# Mutating an antibody Fv against a bacterial S4 domain protein

The target is a bacterial RNA-binding S4 domain-containing protein: MQFKLDGEEFITLQSLLKVAGLSDTGGGAKVAITGGEVKVDGEVELRRGKKIRAGQKVSFAGEEIEVLA

The starting Fv, numbered sequentially along each chain: VH: QVQLQQSGADLVRPGASVKLSCTASGFTGTAFYIHWVKQRPEQGLEWIGRIALYNGDTKYAPKFQDKATLTADTSSNTAYLQLSSLTSEDTAVYYCGRFSFEGSWGQGTTLTVSS VL: DIVMTQSQKLMSTSVGDRVSITCKASQIIEKFLAWYQQKPGQSPKPLIYLASYRDTGVPDRFTGSGSGTDFTLTINNVQSDDLADYFCLQFHNVPYTFGAGTKLELK

Folding the sequences together gives this model.
Amino acid sequence: MQFKLDGEEFITLQSLLKVAGLSDTGGGAKVAITGGEVKVDGEVELRRGKKIRAGQKVSFAGEEIEVLA
Amino acid sequence: QVQLQQSGADLVRPGASVKLSCTASGFTGTAFYIHWVKQRPEQGLEWIGRIALYNGDTKYAPKFQDKATLTADTSSNTAYLQLSSLTSEDTAVYYCGRFSFEGSWGQGTTLTVSS
Amino acid sequence: DIVMTQSQKLMSTSVGDRVSITCKASQIIEKFLAWYQQKPGQSPKPLIYLASYRDTGVPDRFTGSGSGTDFTLTINNVQSDDLADYFCLQFHNVPYTFGAGTKLELK
């Protein structure tokens, strides 16, 4: 899937998972990220507040999100 | 893109139960939530709850905890909404949906509860 | 529960106009707000996520803004195809809650 920043500089990793429908407000994103299940550009990311910028890729649960300008 | 196909319209009597279905196609991941929404013309849209297709985990709005039961069949990618002890207040259009960018809503199922 | 208020139930406009539809949350929801369009007899169509991000295929004349409690959907150069109901959704906390909607019609 492709997510466009549409003029914003970044989206936080937690917000990206929520808006992609891969998490809800019940803490699923928190558990996935802090549990090491989420990768940013192929590397495990443990920070929910990680700023994701254009050109980066996020993977979780067999889904890949490409972030675009 | 994920497509959601809902079961057809239903006409039921007060006191009965009904089970509505929502079948997902075109998805590739395992972390997948199906949300359910009730729509009445004068009452607007109400979130009922959601279910995770991969493990059956559920959350409900407090208003619907004793009315609705969400289940899933992962082999058929189908989510179910069961409504119990039906009354005229349950007459509505019920939607299933993915609440995400590039998400989709099912076409809706009209439920009519009438004597 | 977080109450989402759309103070205008009905707005009359003309093709080519600019309209702004507002949504106010009873609590701070940061930017966890979405906008939907619904036409009679149809399912809701996603327009805006996270207050300002247009969904795929949504024309750039639709813009979303706001954060915290006050949010706006702006439609520039209104087209006849834009005549619909518009409602907001907060997805900050469960239960998720919707605004009552704003109907956009021609003068």

All structures and binding outcomes here are computer predictions, not measurements.

## Step 1

Q: What does VL R54K/N93A do?

A: Predicted affinity holds steady, and the starting design remains the parent. Lysine keeps the charge at VL 54 but loses the salt bridge to target D6, while alanine gives up a faint contact with target T25. Neither contact appears essential.

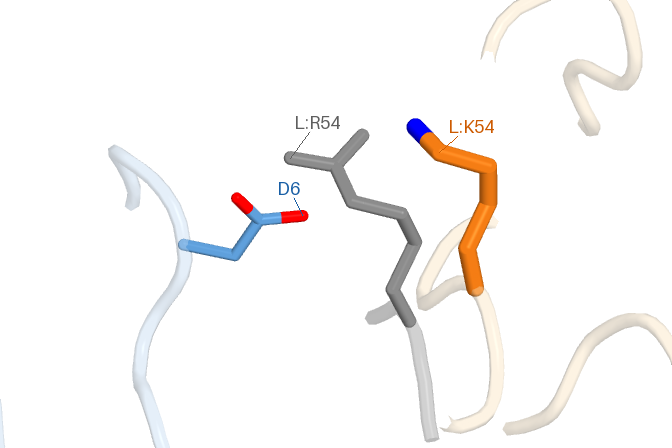
VL R54K beside target D6, with the old side chain gray, the new one orange and the target blue. In every panel, a dashed line is a polar contact in that particular model; some don't hold up in repeat predictions, and the text doesn't count them.

## Step 2

Q: How does VH R50P/F101G with VL Y53T fare?

A: Predicted affinity decreases. In the parent, VH R50 pairs with target D24, while the two aromatic rings lie against target F3 and its neighbours. The replacements lack that charge and bulk, but no reliable pose emerges to show which loss matters.

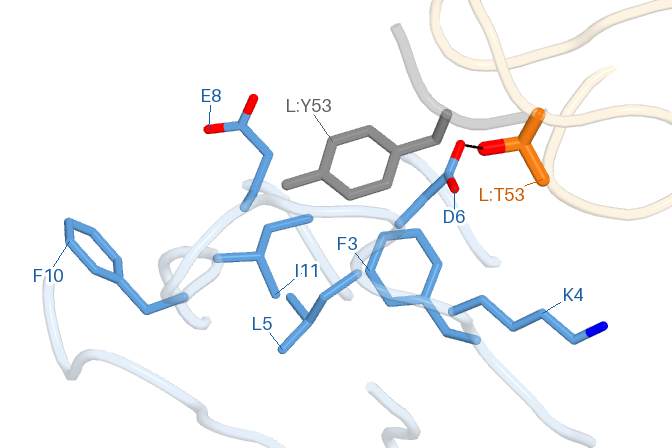
VL Y53T near target F3, L5 and E8.

## Step 3

Q: What follows from VH T28W/K59N?

A: There is little change in predicted affinity, so the parent stays. VH W28 only grazes target E63, and VH N59 cannot keep lysine's salt bridge to target D24. That bridge may be dispensable because VH R50 also pairs with the aspartate.

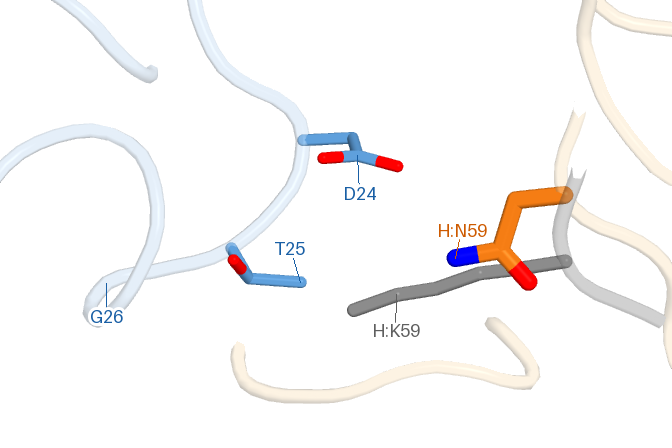
VH K59N near target D24, T25 and G26.

## Step 4

Q: What about VH S100Y, in CDR-H3?

A: It lowers predicted affinity. The small serine rests against target A20, where a rigid ring may not fit, though the variant cannot be placed with confidence.

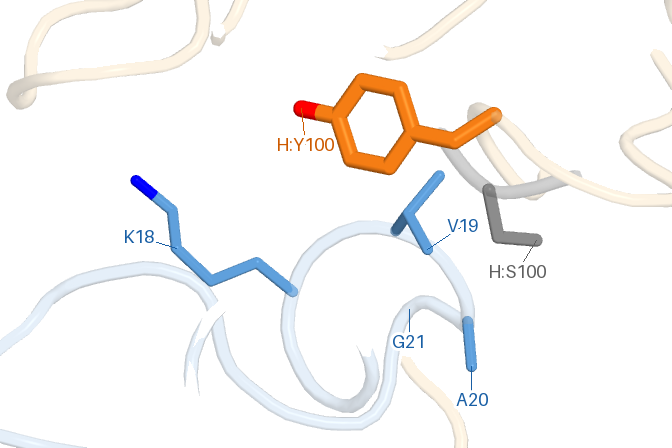
VH S100Y beside target V19 and A20.

## Step 5

Q: What happens with VH F101L and VL F32R?

A: Predicted affinity falls. VH F101 covers target M1 to F3, V19 and A20, while VL F32 lies on target S15 and K18. An arginine there might repel that lysine, but the new binding geometry is uncertain.

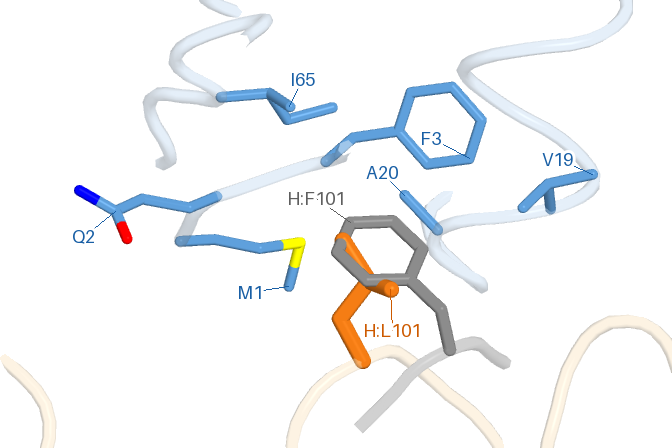
VH F101L among target M1, F3, V19 and A20.

## Step 6

Q: What comes of VH G29I with VL F91E?

A: Predicted affinity increases greatly, and this becomes the parent. In CDR-L3, phenylalanine only lay against target K18; glutamate keeps that contact and adds a salt bridge. VH I29 has no lasting contact, although nearby VH F32 now meets target M1, G21 and E63. Charge pairing is a plausible cause, but neither mutation is tested alone.

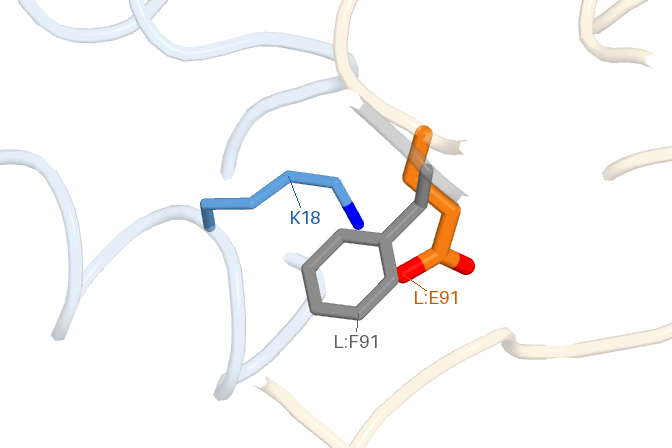
VL F91E beside target K18.

## Step 7

Q: How does the parent respond to VH Y54N/S100G?

A: Its predicted affinity drops sharply. Asparagine in CDR-H2 loses the tyrosine's contacts with target F60 and A61, and glycine leaves target A20, merely brushing V19. Salt bridges gained elsewhere apparently cannot make up for the lost packing.

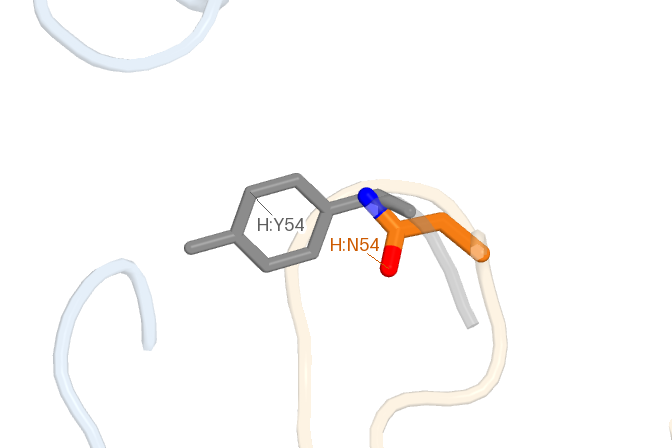
VH Y54N, with the old binder laid onto the new pose and no target residue close enough to draw.

## Step 8

Q: What does VH Y33Q do in CDR-H1?

A: Predicted affinity decreases. Glutamine keeps the backbone hydrogen bond to target G21 and adds a bond to the backbone of target D24, but loses contact with target L22. The broad ring seems to suit this loop better than a flexible polar group.

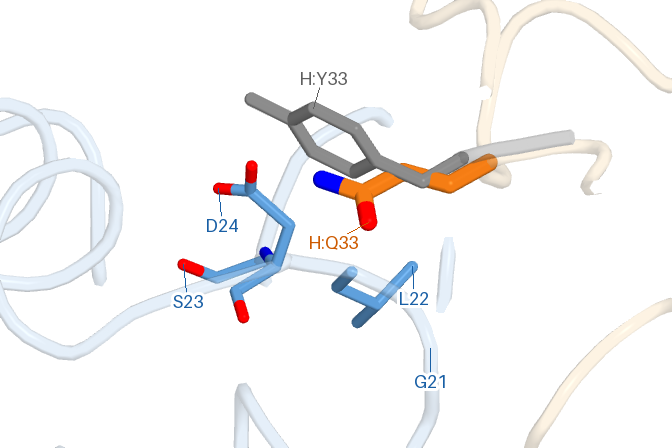
VH Y33Q along target G21 to D24.

## Step 9

Q: And VH Y33R with VL L50Q?

A: The decrease in predicted affinity is large. The parent's tyrosine lines target L22 to D24, and its leucine touches target V19. More polar replacements may cover these surfaces poorly, though there is no dependable pose to confirm it.

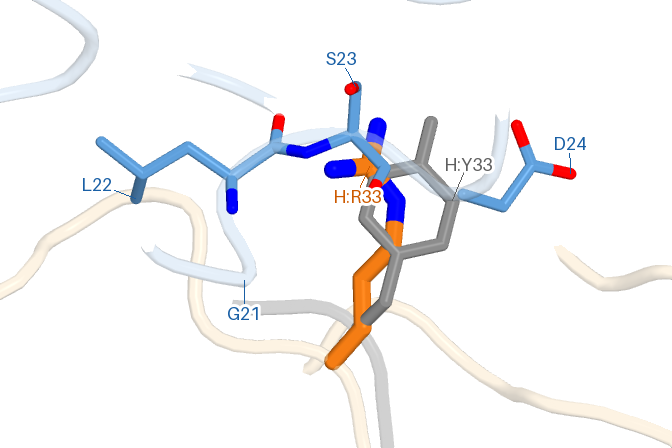
VH Y33R near target G21 to D24, with the variant laid onto the parent's pose.

## Step 10

Q: What results from VH F32W/S100L with VL Y96F?

A: Predicted affinity falls steeply. Both VH mutations add bulk, at position 32 against target M1, G21, L22 and E63, and at 100 against target A20. VL 96 loses its hydroxyl, the likely source of hydrogen bonds to target K18 and D24. Without a trustworthy pose, the cause stays open.

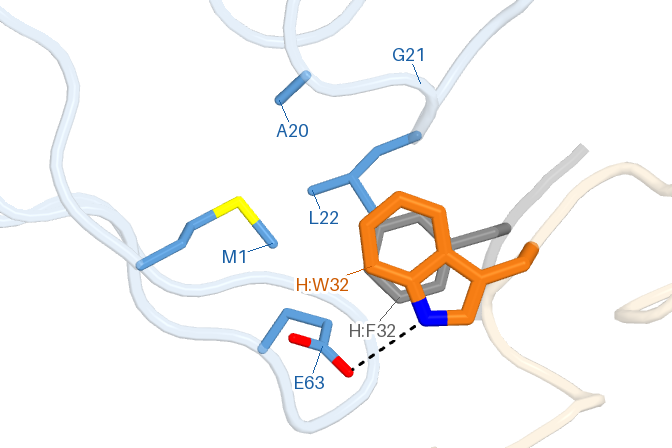
VH F32W among target M1, G21, L22 and E63.

## Step 11

Q: How does VH A31W/R50H with VL N93S compare?

A: Predicted affinity goes down. VH W31 gains a hold on target L22, but neighbouring VH F32 loses target M1, G21 and L22. VH H50 offers target D24 a hydrogen bond in place of a salt bridge. Either trade could be costly, while VL 93 still only skims target T25.

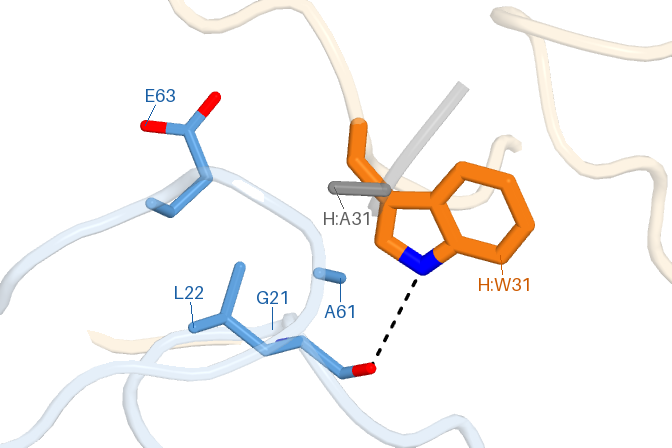
VH A31W near target G21, L22, A61 and E63.

## Step 12

Q: What if VH S100T accompanies the reversion VL E91F?

A: A large decrease in predicted affinity follows. Threonine adds contact with target V19, but target K18 loses both its salt bridge and its hydrogen bond from VL Y96. Together with step 6, this suggests that the lysine favors an acidic partner.

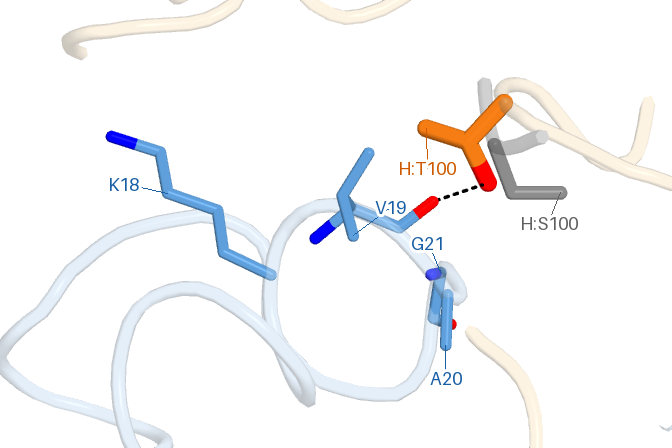
VH S100T beside target K18, V19 and A20.

## Step 13

Q: What is the effect of VL L50K/V94I?

A: Predicted affinity decreases. VL K50 touches target S15 and V19, while VL I94 stays peripheral. VL Y49 loses target V19, and VL Y96 its bond to target K18. A charge may sit poorly on this part of the helix, though its effect is not isolated.

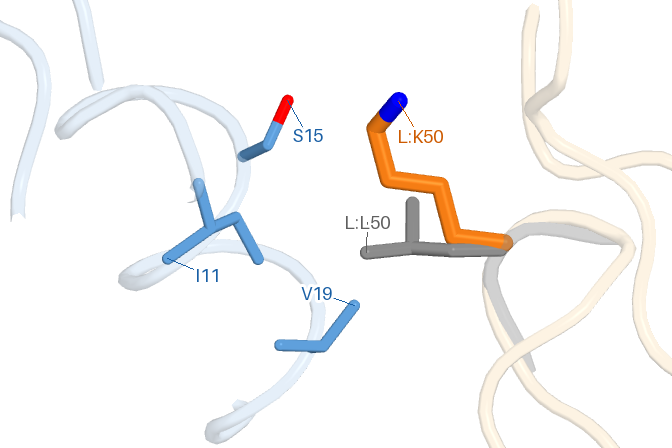
VL L50K near target I11, S15 and V19.

## Step 14

Q: Where does VH S100I/F101T with VL N93Y lead?

A: Predicted affinity increases, and all three mutations carry forward. VH I100 puts a branched hydrophobic group against target V19. VH T101 gives up the ring's wide coverage but adds a second hydrogen bond to that valine's backbone. VL Y93 hardly reaches target T25. Salt bridges also form from VH K59 to target D24 and from VL E30 to target R48, so the gain may have several sources.

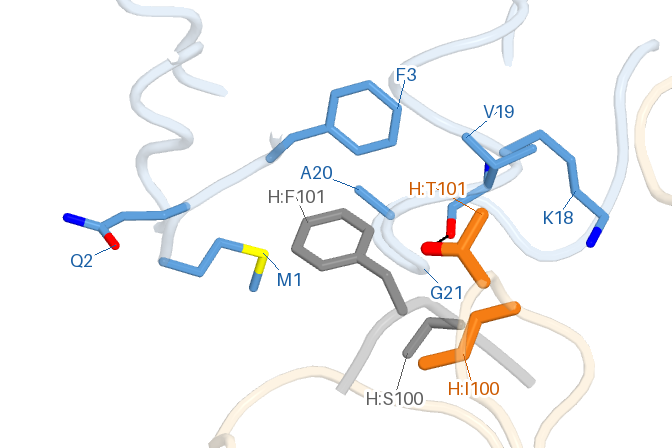
VH S100I/F101T near target F3, V19 and A20.

## Step 15

Q: What does VH A31G do?

A: Predicted affinity is essentially unchanged, and the parent keeps alanine. Both residues make only glancing contact around target E63, so the methyl group probably contributes little.

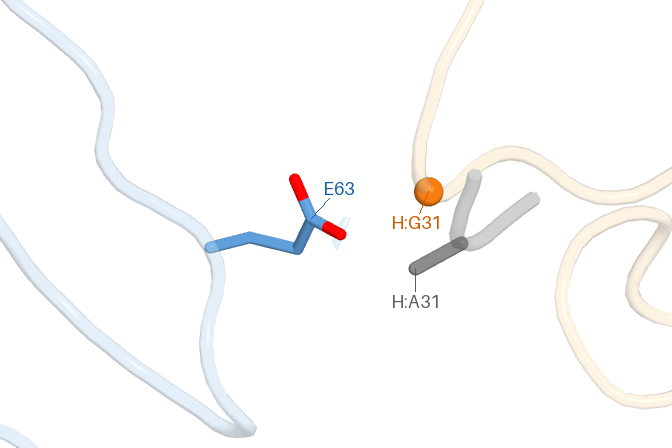
VH A31G near target E63.

## Step 16

Q: How does VH Y33Q/T101L with VL Y93N turn out?

A: Predicted affinity decreases markedly. VH Q33 loses target S23, and VH L101 reaches target F3 but forfeits the extra bond to target V19. VL N93 stays marginal, while adjacent VL H92 loses contacts with target G26 and G27. VH Y33Q was unfavorable alone in step 8 and probably explains part of the drop.

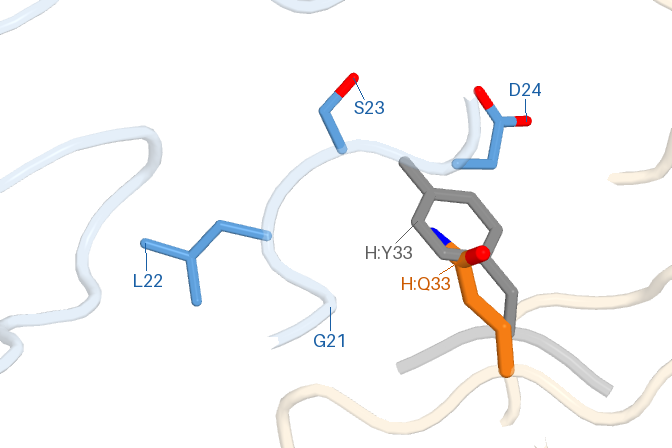
VH Y33Q beside target S23 and D24.

## Step 17

Q: What happens with VH T101K?

A: Predicted affinity increases, making this the parent. Lysine keeps the backbone pairing with target V19, lies against target F3, bonds to the backbone of target K4 and forms a salt bridge with target D6. Its long stem and charged tip appear to outweigh a new close approach between VH E102 and the similarly charged D6.

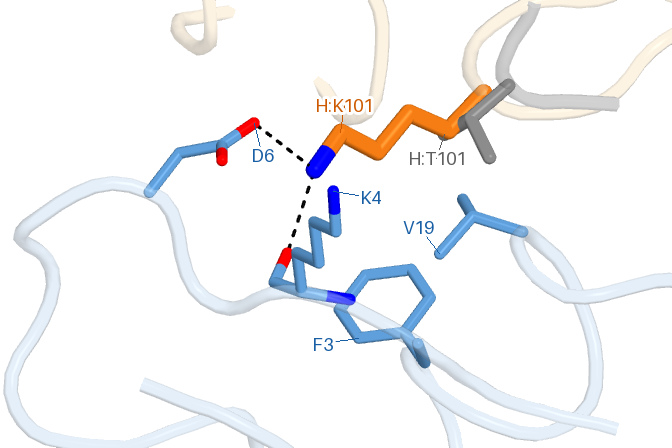
VH T101K among target F3, K4, D6 and V19.

## What does this target want from a binder?

The best design carries VH G29I/S100I/F101K and VL F91E/N93Y, with predicted affinity far above the start: VH: QVQLQQSGADLVRPGASVKLSCTASGFTITAFYIHWVKQRPEQGLEWIGRIALYNGDTKYAPKFQDKATLTADTSSNTAYLQLSSLTSEDTAVYYCGRFIKEGSWGQGTTLTVSS VL: DIVMTQSQKLMSTSVGDRVSITCKASQIIEKFLAWYQQKPGQSPKPLIYLASYRDTGVPDRFTGSGSGTDFTLTINNVQSDDLADYFCLQEHYVPYTFGAGTKLELK

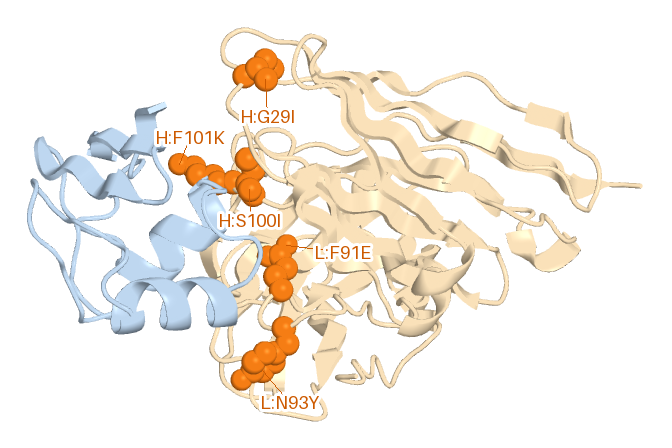
The final complex, with the target pale blue, the binder pale orange and side chains that differ from the start as orange spheres.

The predictions favor complementary charges: lysine at VH 101 for target D6, glutamate at VL 91 for target K18, and arginine at VH 50 for target D24. Only the first is established by a single mutation.

They also favor aromatic rings at VH 32 and 33 along target G21 to D24 and at VL 32 beside target S15 and K18. Hydrophobic VH I100 and VL L50 flank target V19, whose backbone pairs with that of VH 101.

They argue against tyrosine at VH 100 and glutamine at VH 33 and, less directly, against polar residues at VL 50 or tryptophan at VH 31 or 32. The salt bridges from VL R54 and VH K59 appear optional, so where a charge sits seems to matter more than simply making a pair.